How a nanobody meets a bacterial methionine sulfoxide reductase, change by change

The target is a bacterial peptide-methionine (R)-S-oxide reductase, an enzyme that repairs oxidized methionine; the sequence shown may be a single domain of it. The binder is a nanobody. Every structure, and every effect on binding described here, comes from a prediction model's scoring of the modelled interface; nothing was measured at the bench. Residues are numbered sequentially along each chain as shown, not by an antibody scheme.

Target sequence: MKKDKEYWKKNLDKMSYEVLRNAATEMPFSGKYNMFFDNGLYKCKGCGNVLFDSKSKFDSGCGWPSFDECIKGSIIYKEDNSLNRKRTEILCSNCDGHLGHVFDDGPTETGLRYCVNSASLNFKKD

Starting nanobody: DVQLQESGGGLVQAGGSLRLSCAASGSTFFILVMGWWRQAPGKEREFVARISRGGRIALADSVKGRFTISIDSAENTLALQMNRLKPEDTAVYYCFAHKSGRYWGQGTQVTVSS

Predicted starting complex, target first:
């Protein structure tokens, strides 16, 4: 899915635009999905692509929504060497919107922690 | 798309050793984790071992000290060295990979005779 900058500015609130299109990170503990555990699906706020199932969500204590697995094919990855750190950036596979990062320090059987900005997500209740 | 093919299973006497291999092919860049699960007859599939892209290793308590997981990045091959095998280790062993979702191999049978 390709859209120009004006489309995204028109269709997204400012924080969601800055996260999805400019790779901003919301303040820790500030996002509406941080301590939210209702049953349902998490979609890309930019394009509606289904990204995570609530069954994969866990409380990491890190201040951002955390998932131990993504929906198959929903995420693409990039190396991120910013901030003198080697991290793996996660993006929506449909619109390339920045979602956050994935780490290998997860507590569950996958060993993964998808650390996602709430501002990049819309929740659809079951 | 990631394809996984296991090899190295078989029949071995208790106390013996086997080395399982898993060759990954297809779109293997950004595989985040590879590892092994096993399923014994009448049981649910259980975690055995994983290794992350960053080198972090985890092993199930039941196999610590006996099993070693490694990856050969030149061959794109995951290995599981299984030593001091017990009849309780008898299972189908599945290679898995995490990328965008999970990918599974078809499994390889390991049978440990008493």
């Amino acid at each position: 899915m390709k859209k120009d900058k004006e489309y995204w500015k028109k269709n997204l609130d400012k924080m969601s635009y800055e996260v999805l299109r400019n790779a901003a990170t919301e303040m820790p503990f500030s996002g509406k999905y941080n301590m939210f555990f209702d049953n349902g699906l998490y979609k890309c706020k930019g394009c509606g692509n289904v990204l995570f199932d609530s069954k994969s969500k866990f409380d990491s204590g890190c201040g951002w929504p955390s998932f131990d697995e993504c929906i198959k094919g929903s995420i693409i990855y990039k190396e991120d060497n910013s901030l003198n750190r080697k991290r793996t950036e996660i993006l929506c596979s449909n619109c390339d919107g920045h979602l956050g990062h994935v780490f290998d320090d997860g507590p569950t059987e996958t060993g993964l922690r998808y650390c996602v900005n709430s501002a990049s997500l819309n929740f659809k209740k079951d | 798309d990631v394809q996984l093919q296991e090899s190295g299973g078989g029949l071995v006497q208790a106390g013996g050793s086997l080395r399982l291999s898993c060759a990954a092919s297809g779109s293997t860049f950004f595989i985040l984790v590879m590892g092994w699960w096993r399923q014994a007859p009448g049981k649910e599939r259980e975690f055995v071992a994983r290794i992350s892209r960053g080198g972090r290793i985890a092993l199930a308590d039941s196999v610590k000290g006996r099993f070693t997981i490694s990856i050969d990045s030149a061959e794109n091959t995951l290995a599981l060295q299984m030593n001091r095998l017990k009849p309780e280790d008898t299972a189908v062993y599945y290679c898995f990979a995490h990328k965008s979702g999970r990918y599974w191999g078809q499994g390889t049978q390991v049978t440990v005779s008493s």

In the modelled starting complex, all three CDR loops touch the target. From CDR1, Phe30 lies over the target's Tyr77, Lys78, Glu79 and Thr88, Leu32 sits among Tyr77, Val102 and Leu112, and Val33 also meets Leu112. From CDR2, Arg50 rests on Thr110 and Gly111, while Ser52 and Arg56 both engage Asp104. In CDR3, His98 contacts Thr110 and Leu112, Ser100 hydrogen-bonds along the Gly73–Ile75 stretch, Arg102 pairs with Glu69, and Tyr103 covers Lys72. Framework Trp37 touches Glu109. Each step below changes the running best, which at first is this design.

1. Phe29→Asp / Ser100→Asn likely makes the binder, relative to the running best, a tighter binder, so both changes are carried forward. Residue 29, in CDR1, has no steady target contact before or after. In CDR3, Asn100 keeps the backbone-to-backbone hydrogen bond with the target's Gly73 but loses the side-chain hydrogen bonds that Ser100 made to the backbone of Gly73, Ser74 and Ile75. The contacts therefore do not explain the gain, and the pair leaves open which change matters.

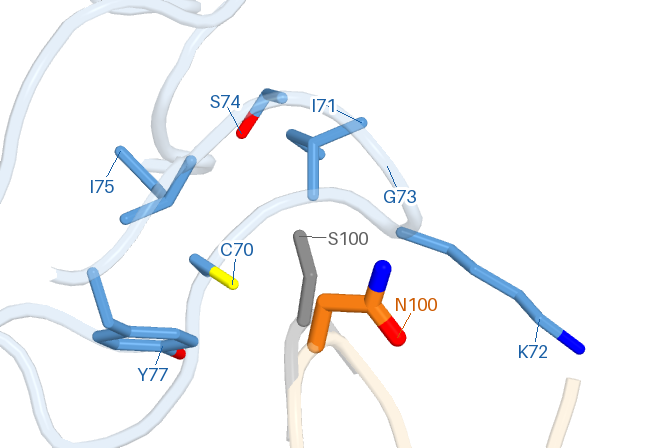
Ser100→Asn in close-up, with the old side chain gray, the new one orange and the target's residues, Cys70 to Ile75 and Tyr77, blue. In every panel, a dashed line is a polar contact in that particular model; the text goes by what most predictions agree on, which may be fewer bonds.

2. Predicted outcome of Leu32→Tyr / Arg56→Lys: strongly destabilizes the complex with the target. The running best stays. Leu32 in CDR1 had sat against the target's Tyr77, Val102 and Leu112, and Arg56 in CDR2 against Asp104 and Asp105. With both replaced, the model no longer settles on a placement, so no new contacts can be read. Lysine keeps the positive charge at 56; tyrosine is much bulkier than leucine and may not fit at 32, though the pair does not prove it.

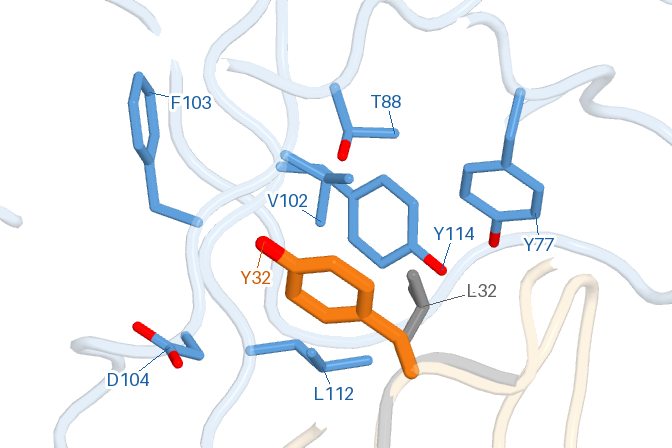
Leu32→Tyr in close-up, with target residues including Tyr77, Val102 and Leu112.

3. If the binder takes on Leu32→Val / Arg53→Tyr, its engagement with the target will likely be impaired, and the changes are dropped. Val32 still reaches the target's Leu112 and now touches Asp104, but loses Tyr77 and Val102. In CDR2, Arg53 had formed a salt bridge with the target's Glu79; Tyr53 finds no steady partner. New contacts from Trp37, Phe47 and Arg50 do not make up for this. A likely reason is that tyrosine carries no charge to answer Glu79, although the smaller Val32 may contribute.

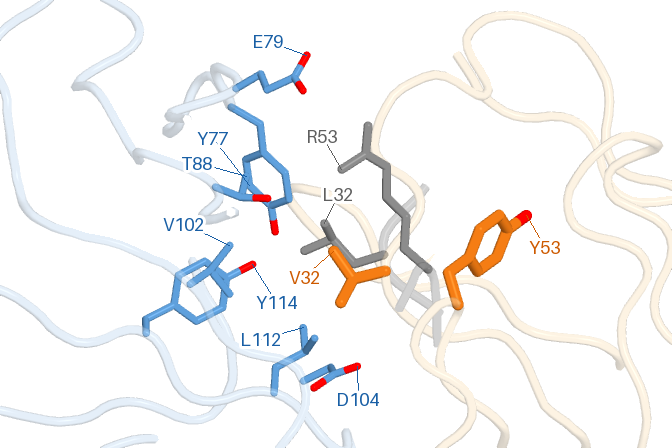
Leu32→Val and Arg53→Tyr in close-up, with target residues including Tyr77, Glu79, Val102 and Leu112.

4. Binding of the binder after Arg53→Ser / Asn100→Asp is predicted to be worse than that of the running best, which is kept. Ser53 is too short and uncharged to replace the salt bridge between Arg53 and the target's Glu79. Asp100, by contrast, keeps what Asn100 had: the backbone pairing with Gly73 and contact with that same residue. The lost salt bridge is thus the visible difference, though a cost from the new negative charge at 100 cannot be excluded.

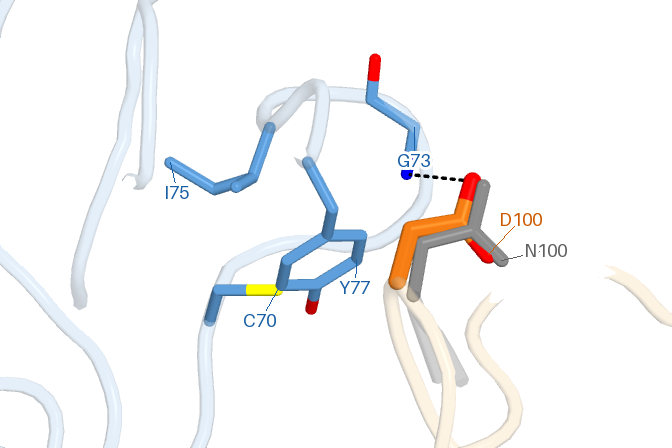
Asn100→Asp in close-up, with the target's Cys70, Gly73, Ile75 and Tyr77.

5. Phe30→Lys / Tyr103→Leu likely makes the binder, relative to the running best, a much looser binder. Neither change is kept. Phe30 had spread over the target's Tyr77, Lys78, Glu79 and Thr88, and Tyr103 in CDR3 had covered Lys72. The variant has no dependable modelled placement, so its contacts are unknown. One plausible cause is that Lys30 swaps an aromatic ring for a positive charge beside the target's own Lys78; the part played by Leu103 is not separated.

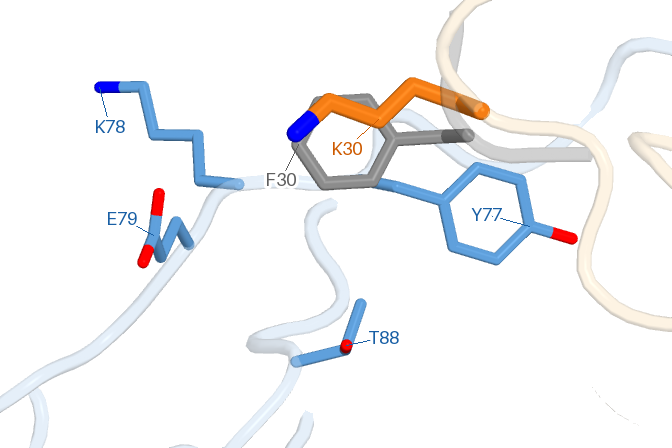
Phe30→Lys in close-up, with the target's Tyr77, Lys78, Glu79 and Thr88.

6. Predicted outcome of Phe30→Ile / Gly54→Asp: strongly destabilizes the complex with the target, and the running best is unchanged. Phe30 held the same patch around the target's Tyr77 and Thr88, while Gly54 in CDR2 only grazed Asp104. Again the model gives no reliable pose. Isoleucine is greasy but lacks the aromatic ring, and Asp54 would bring a second negative charge towards Asp104; either could be to blame.

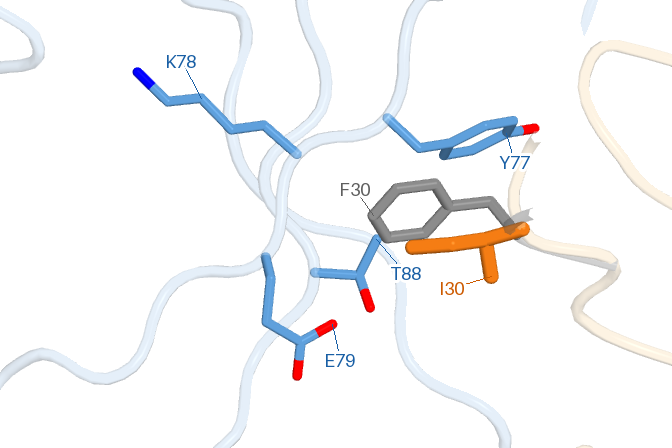
Phe30→Ile in close-up, with the target's Tyr77, Lys78, Glu79 and Thr88.

7. If the binder takes on Leu32→Arg / Gly101→Thr, its engagement with the target will likely be severely impaired, so neither change goes forward. Leu32 nestles among the target's Tyr77, Val102 and Leu112, whereas Gly101 in CDR3 has no steady contact to lose. The variant's placement is too uncertain to read. The probable problem is a charged side chain put where the surroundings are largely apolar, but Thr101 was not tested alone.

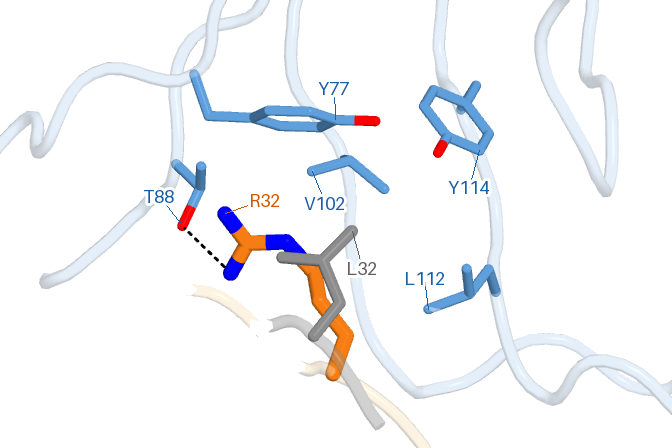
Leu32→Arg in close-up, with target residues including Tyr77, Val102 and Leu112.

8. Binding of the binder after Asp29→Ser / Lys99→Asn is predicted to be worse than that of the running best, which remains in place. Residue 29 still touches nothing steadily, and Asn99 in CDR3 keeps the hydrogen bond from its backbone to the target's Tyr77. Trp37, Arg50 and His98 even pick up contacts, with Glu109, Gly111 and Tyr114 respectively. The contacts do not account for the loss. Both changes remove a charge, but which one matters is unresolved.

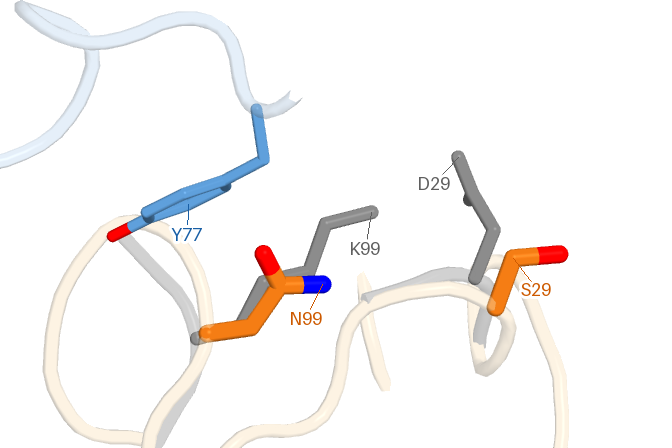
Lys99→Asn and Asp29→Ser in close-up, with the target's Tyr77.

9. Asn100→Ser / Tyr103→Arg likely makes the binder, relative to the running best, a tighter binder, and both changes are carried forward. Ser100 keeps the backbone pairing with the target's Gly73, regains side-chain hydrogen bonds to the backbone of Gly73, Ser74 and Ile75, and adds one from its own backbone to Tyr77. Arg103 still lies against Lys72, despite the matching positive charges. The recovered hydrogen bonds are the likelier source of the gain, though the pair does not isolate them.

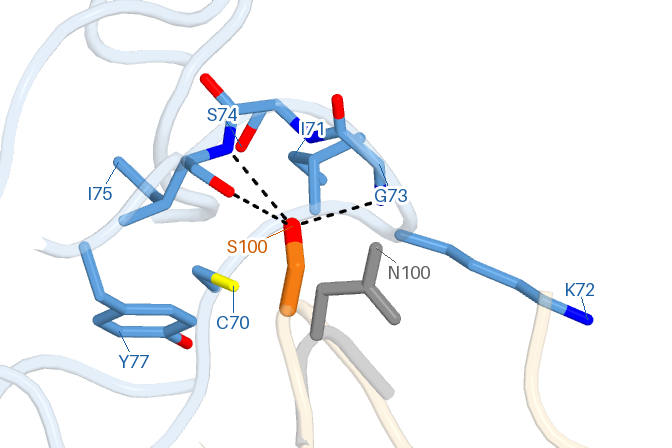
Asn100→Ser in close-up, with the target's Cys70 to Ile75 and Tyr77.

10. Predicted outcome of Val33→Glu / Arg50→Leu: strongly destabilizes the complex with the target. The running best stands. Val33 in CDR1 had met the target's Leu112, and the Arg50 side chain had hydrogen-bonded to the backbone of Glu109 while resting on Thr110. No trustworthy pose emerges for the variant. Glu33 would set a negative charge against a greasy leucine, and Leu50 cannot form the hydrogen bond; the two effects cannot be told apart.

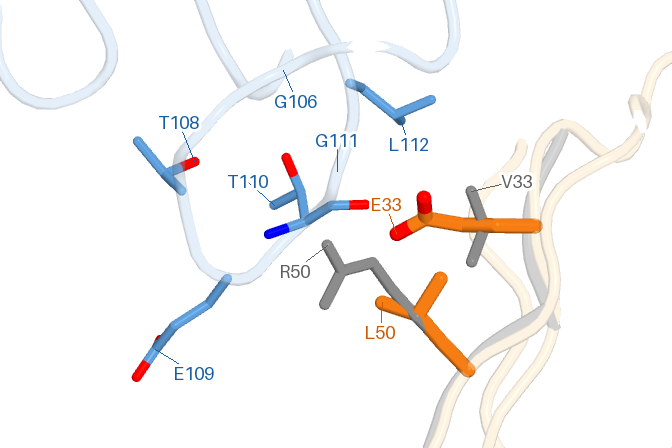
Arg50→Leu and Val33→Glu in close-up, the variant laid onto the earlier design's pose, with target residues including Glu109, Thr110 and Leu112.

11. If the binder takes on Arg56→His / His98→Tyr, its engagement with the target will likely be preserved; with no gain, the running best is kept. His56 replaces the salt bridge to the target's Asp104 with a hydrogen bond. Tyr98 stays against Leu112 and touches Glu69, but gives up Thr110 and the hydrogen bond His98 made to Glu69. Gly54 gains a backbone hydrogen bond to Asp104. Gains and losses seem to balance, a reading the pair cannot confirm.

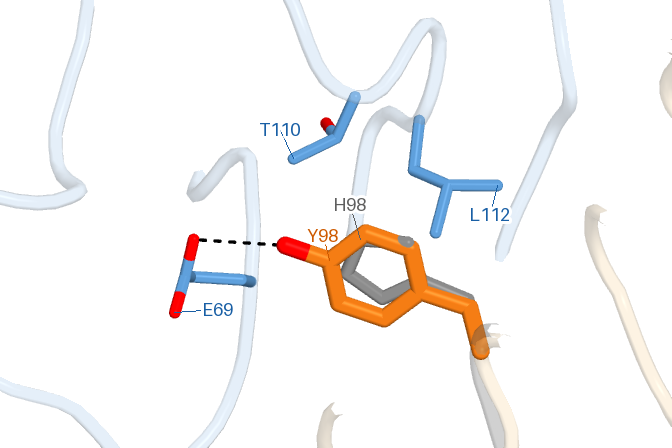
His98→Tyr in close-up, with the target's Glu69, Thr110 and Leu112.

12. Binding of the binder after Val33→Lys / Arg102→Lys is predicted to be far worse than that of the running best, and both changes are dropped. Val33 touches the target's Leu112; Arg102 in CDR3 has only light contact with Glu69, Lys72 and Thr110 in this pose. The variant's position is left undetermined. Since Lys102 preserves the charge, the more suspect change is Lys33, which puts a charge against an apolar leucine.

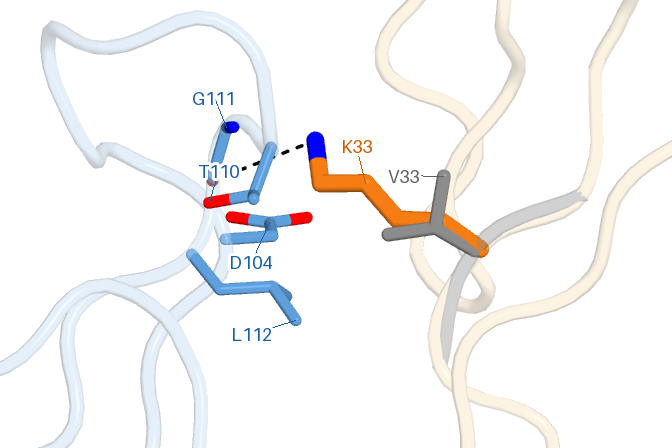
Val33→Lys in close-up, with the target's Asp104, Thr110, Gly111 and Leu112.

13. Val33→Ile / His98→Tyr likely makes the binder, relative to the running best, a tighter binder, and the pair becomes part of it. Ile33 keeps the contact with the target's Leu112 using a slightly larger greasy side chain. Tyr98 lies against Glu69, Leu112 and Tyr114, and its side chain hydrogen-bonds to Tyr114 and to the backbone of Cys70. Tyrosine's combination of ring and hydroxyl plausibly helps, but Ile33 may share the credit.

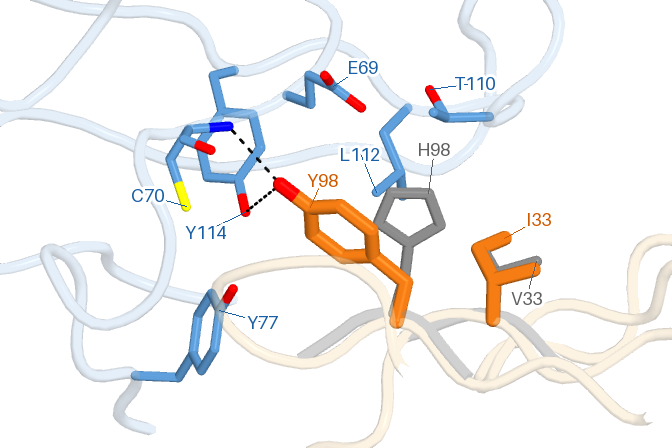
His98→Tyr and Val33→Ile in close-up, with target residues including Glu69, Cys70, Leu112 and Tyr114.

14. Predicted outcome of Phe30→Tyr / Tyr98→Pro: strongly destabilizes the complex with the target, so the running best is retained. Tyr30 keeps every contact of Phe30 and adds a side-chain hydrogen bond to the backbone of the target's Glu79. Pro98 keeps Leu112 and gains Thr110, but loses Glu69, Tyr114 and the hydrogen bonds. Elsewhere, the salt bridge from Arg53 to Glu79 disappears. Proline has neither ring nor hydroxyl to offer here, which makes it the likelier culprit.

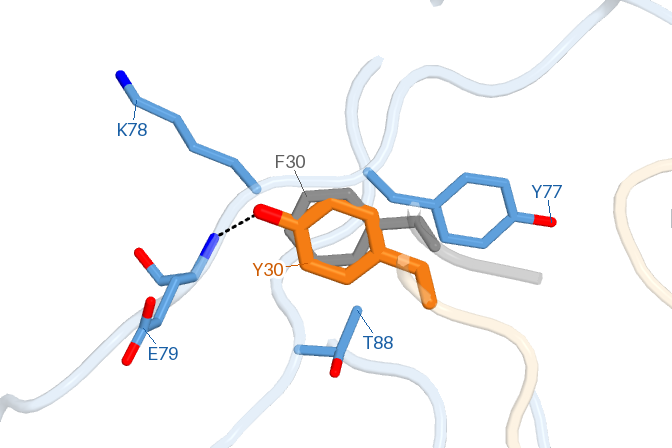
Phe30→Tyr in close-up, with the target's Tyr77, Lys78, Glu79 and Thr88.

15. If the binder takes on Arg50→Pro / Arg102→Leu, its engagement with the target will likely be severely impaired. Both changes are discarded. Arg50 rests on the target's Thr110, and Arg102 now forms salt bridges with Glu69 and Glu109. The variant yields no firm pose. Leu102 cannot pair with those two acids, a probable part of the loss, but Pro50 may add to it.

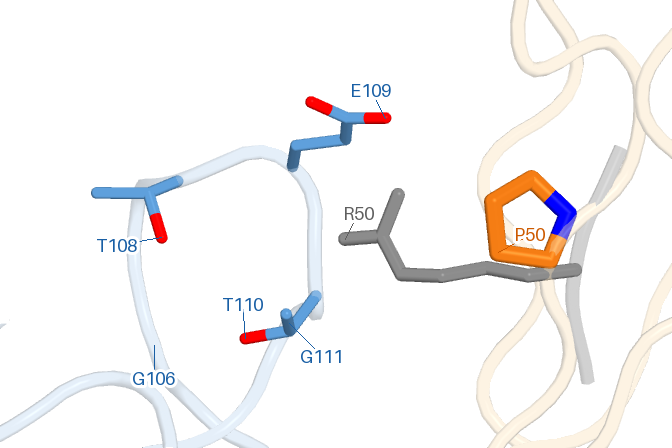
Arg50→Pro in close-up, the variant laid onto the earlier design's pose, with target residues including Glu109, Thr110 and Gly111.

16. Binding of the binder after Ile33→Lys / Arg53→Leu is predicted to be far worse than that of the running best, which is left as it was. Ile33 meets the target's Leu112, and Arg53 holds its salt bridge with Glu79. The model cannot place the variant with any assurance. The pair adds a charge beside a greasy residue and removes one opposite an acid, and both moves look unfavorable.

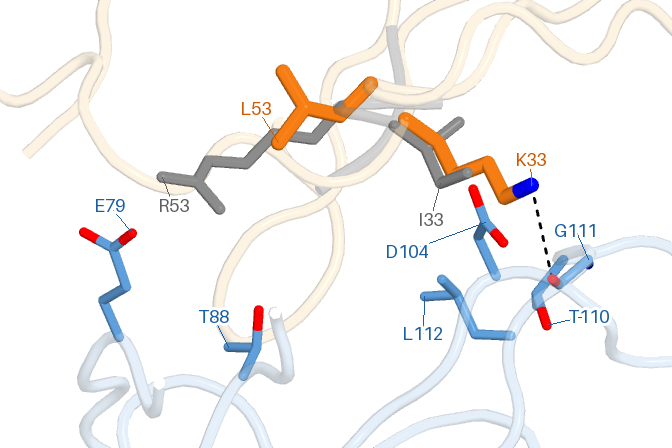
Ile33→Lys and Arg53→Leu in close-up, with target residues including Glu79 and Leu112.

17. Gly54→Ala / Ser100→Gly likely makes the binder, relative to the running best, a much looser binder, and neither change is adopted. Ala54 grazes the target's Asp104 just as Gly54 did. Gly100 is left with only faint contacts along Cys70–Gly73 and Tyr77, having lost the hydrogen bonds of Ser100, including those made by its backbone. Tyr98 also loses its hydrogen bond to Tyr114. Glycine has no side chain to hydrogen-bond with, so it is the more likely cause.

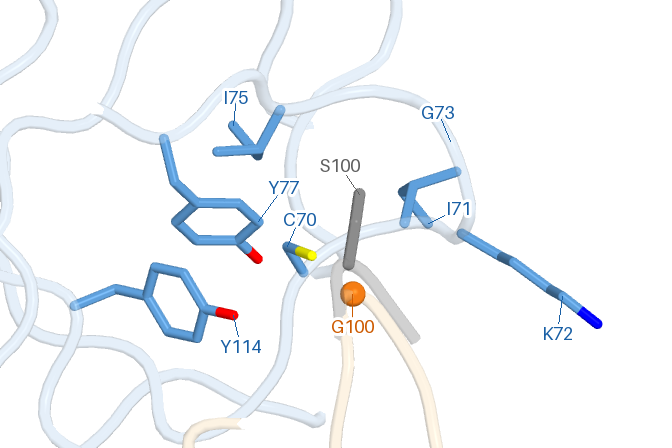
Ser100→Gly in close-up, with target residues including Gly73, Ile75 and Tyr77.

18. Predicted outcome of Tyr98→Trp / Lys99→Asn: strongly destabilizes the complex with the target. The running best is kept. The whole binder shifts: Trp98 lands on the target's Tyr77, Val102 and Leu112, losing Glu69, Tyr114 and the hydrogen bonds of Tyr98, while Phe30 leaves Tyr77, Lys78 and Thr88. Asn99 has no steady contact. Tryptophan is larger and lacks tyrosine's hydroxyl, which may explain the shift, with a contribution from Asn99 still possible.

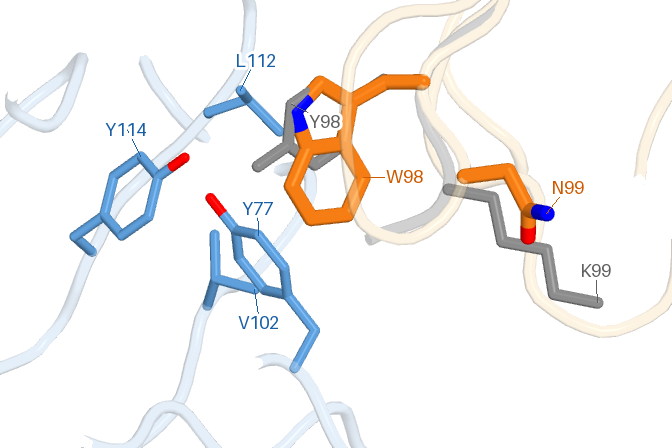
Tyr98→Trp and Lys99→Asn in close-up, the old binder laid onto the new pose, with the target's Tyr77, Val102, Leu112 and Tyr114.

19. If the binder takes on Ser52→Asp / Arg56→Ser, its engagement with the target will likely be severely impaired, and the running best is not replaced. Both CDR2 residues face the target's Asp104, Ser52 through a hydrogen bond and Arg56 through a salt bridge. The variant has no well-defined pose. Together the changes add a negative charge near an acid and remove the positive one that answered it, so repulsion is a reasonable explanation.

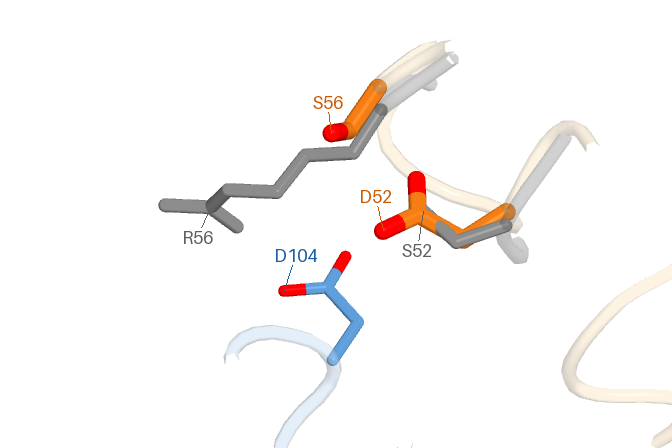
Arg56→Ser and Ser52→Asp in close-up, the variant laid onto the earlier design's pose, with the target's Asp104.

The overall best is therefore the design reached at step 13. It differs from the start by Phe29→Asp, Val33→Ile, His98→Tyr and Tyr103→Arg, with residue 100 back to serine. It is predicted to bind far better than the starting design, and its modelled interface is a confident one.

Final nanobody: DVQLQESGGGLVQAGGSLRLSCAASGSTDFILIMGWWRQAPGKEREFVARISRGGRIALADSVKGRFTISIDSAENTLALQMNRLKPEDTAVYYCFAYKSGRRWGQGTQVTVSS

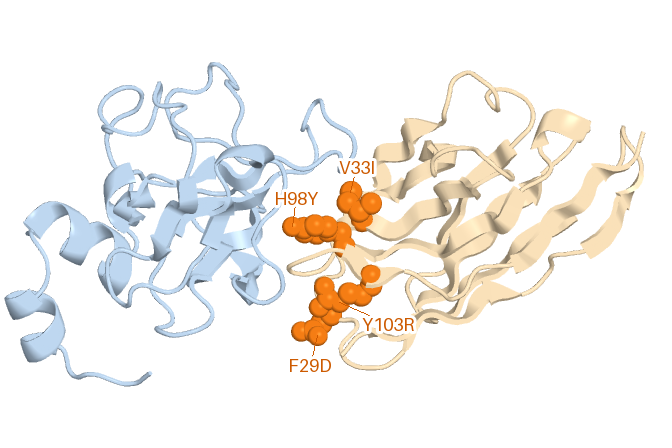
The whole final complex, target pale blue and binder pale orange, with the side chains that differ from the start as orange spheres.

What the predictions favor is a greasy center ringed by well-matched charges. In CDR1, position 30 calls for an aromatic side chain over the target's Tyr77 and Thr88: phenylalanine serves, tyrosine keeps its contacts, and the pairs with lysine or isoleucine fail. Position 32 suits leucine, with valine, tyrosine and arginine all appearing in losing pairs. Position 33 wants valine or isoleucine against Leu112, not a charge.

Around that center, arginine suits the target's acids: Arg53 for Glu79, Arg56 for Asp104, Arg102 for Glu69 and Glu109. Histidine at 56 was tolerated alongside Tyr98, so that position may be more forgiving. Ser52 also serves Asp104, where added negative charge is best avoided. Arg50 looks worth keeping, on evidence from pairs only.

In CDR3, position 98 favors tyrosine, which can both stack and hydrogen-bond; proline and tryptophan both came with large losses. Position 100 favors a small polar residue such as serine along Gly73–Ile75. Asparagine also appeared in an improved design, while glycine gave up the hydrogen bonds. Arginine at 103 is accepted despite Lys72, and aspartate at 29 helps, if it does, for reasons the contacts do not show. Because every step joined two changes, these preferences are best taken as leads for single-change tests.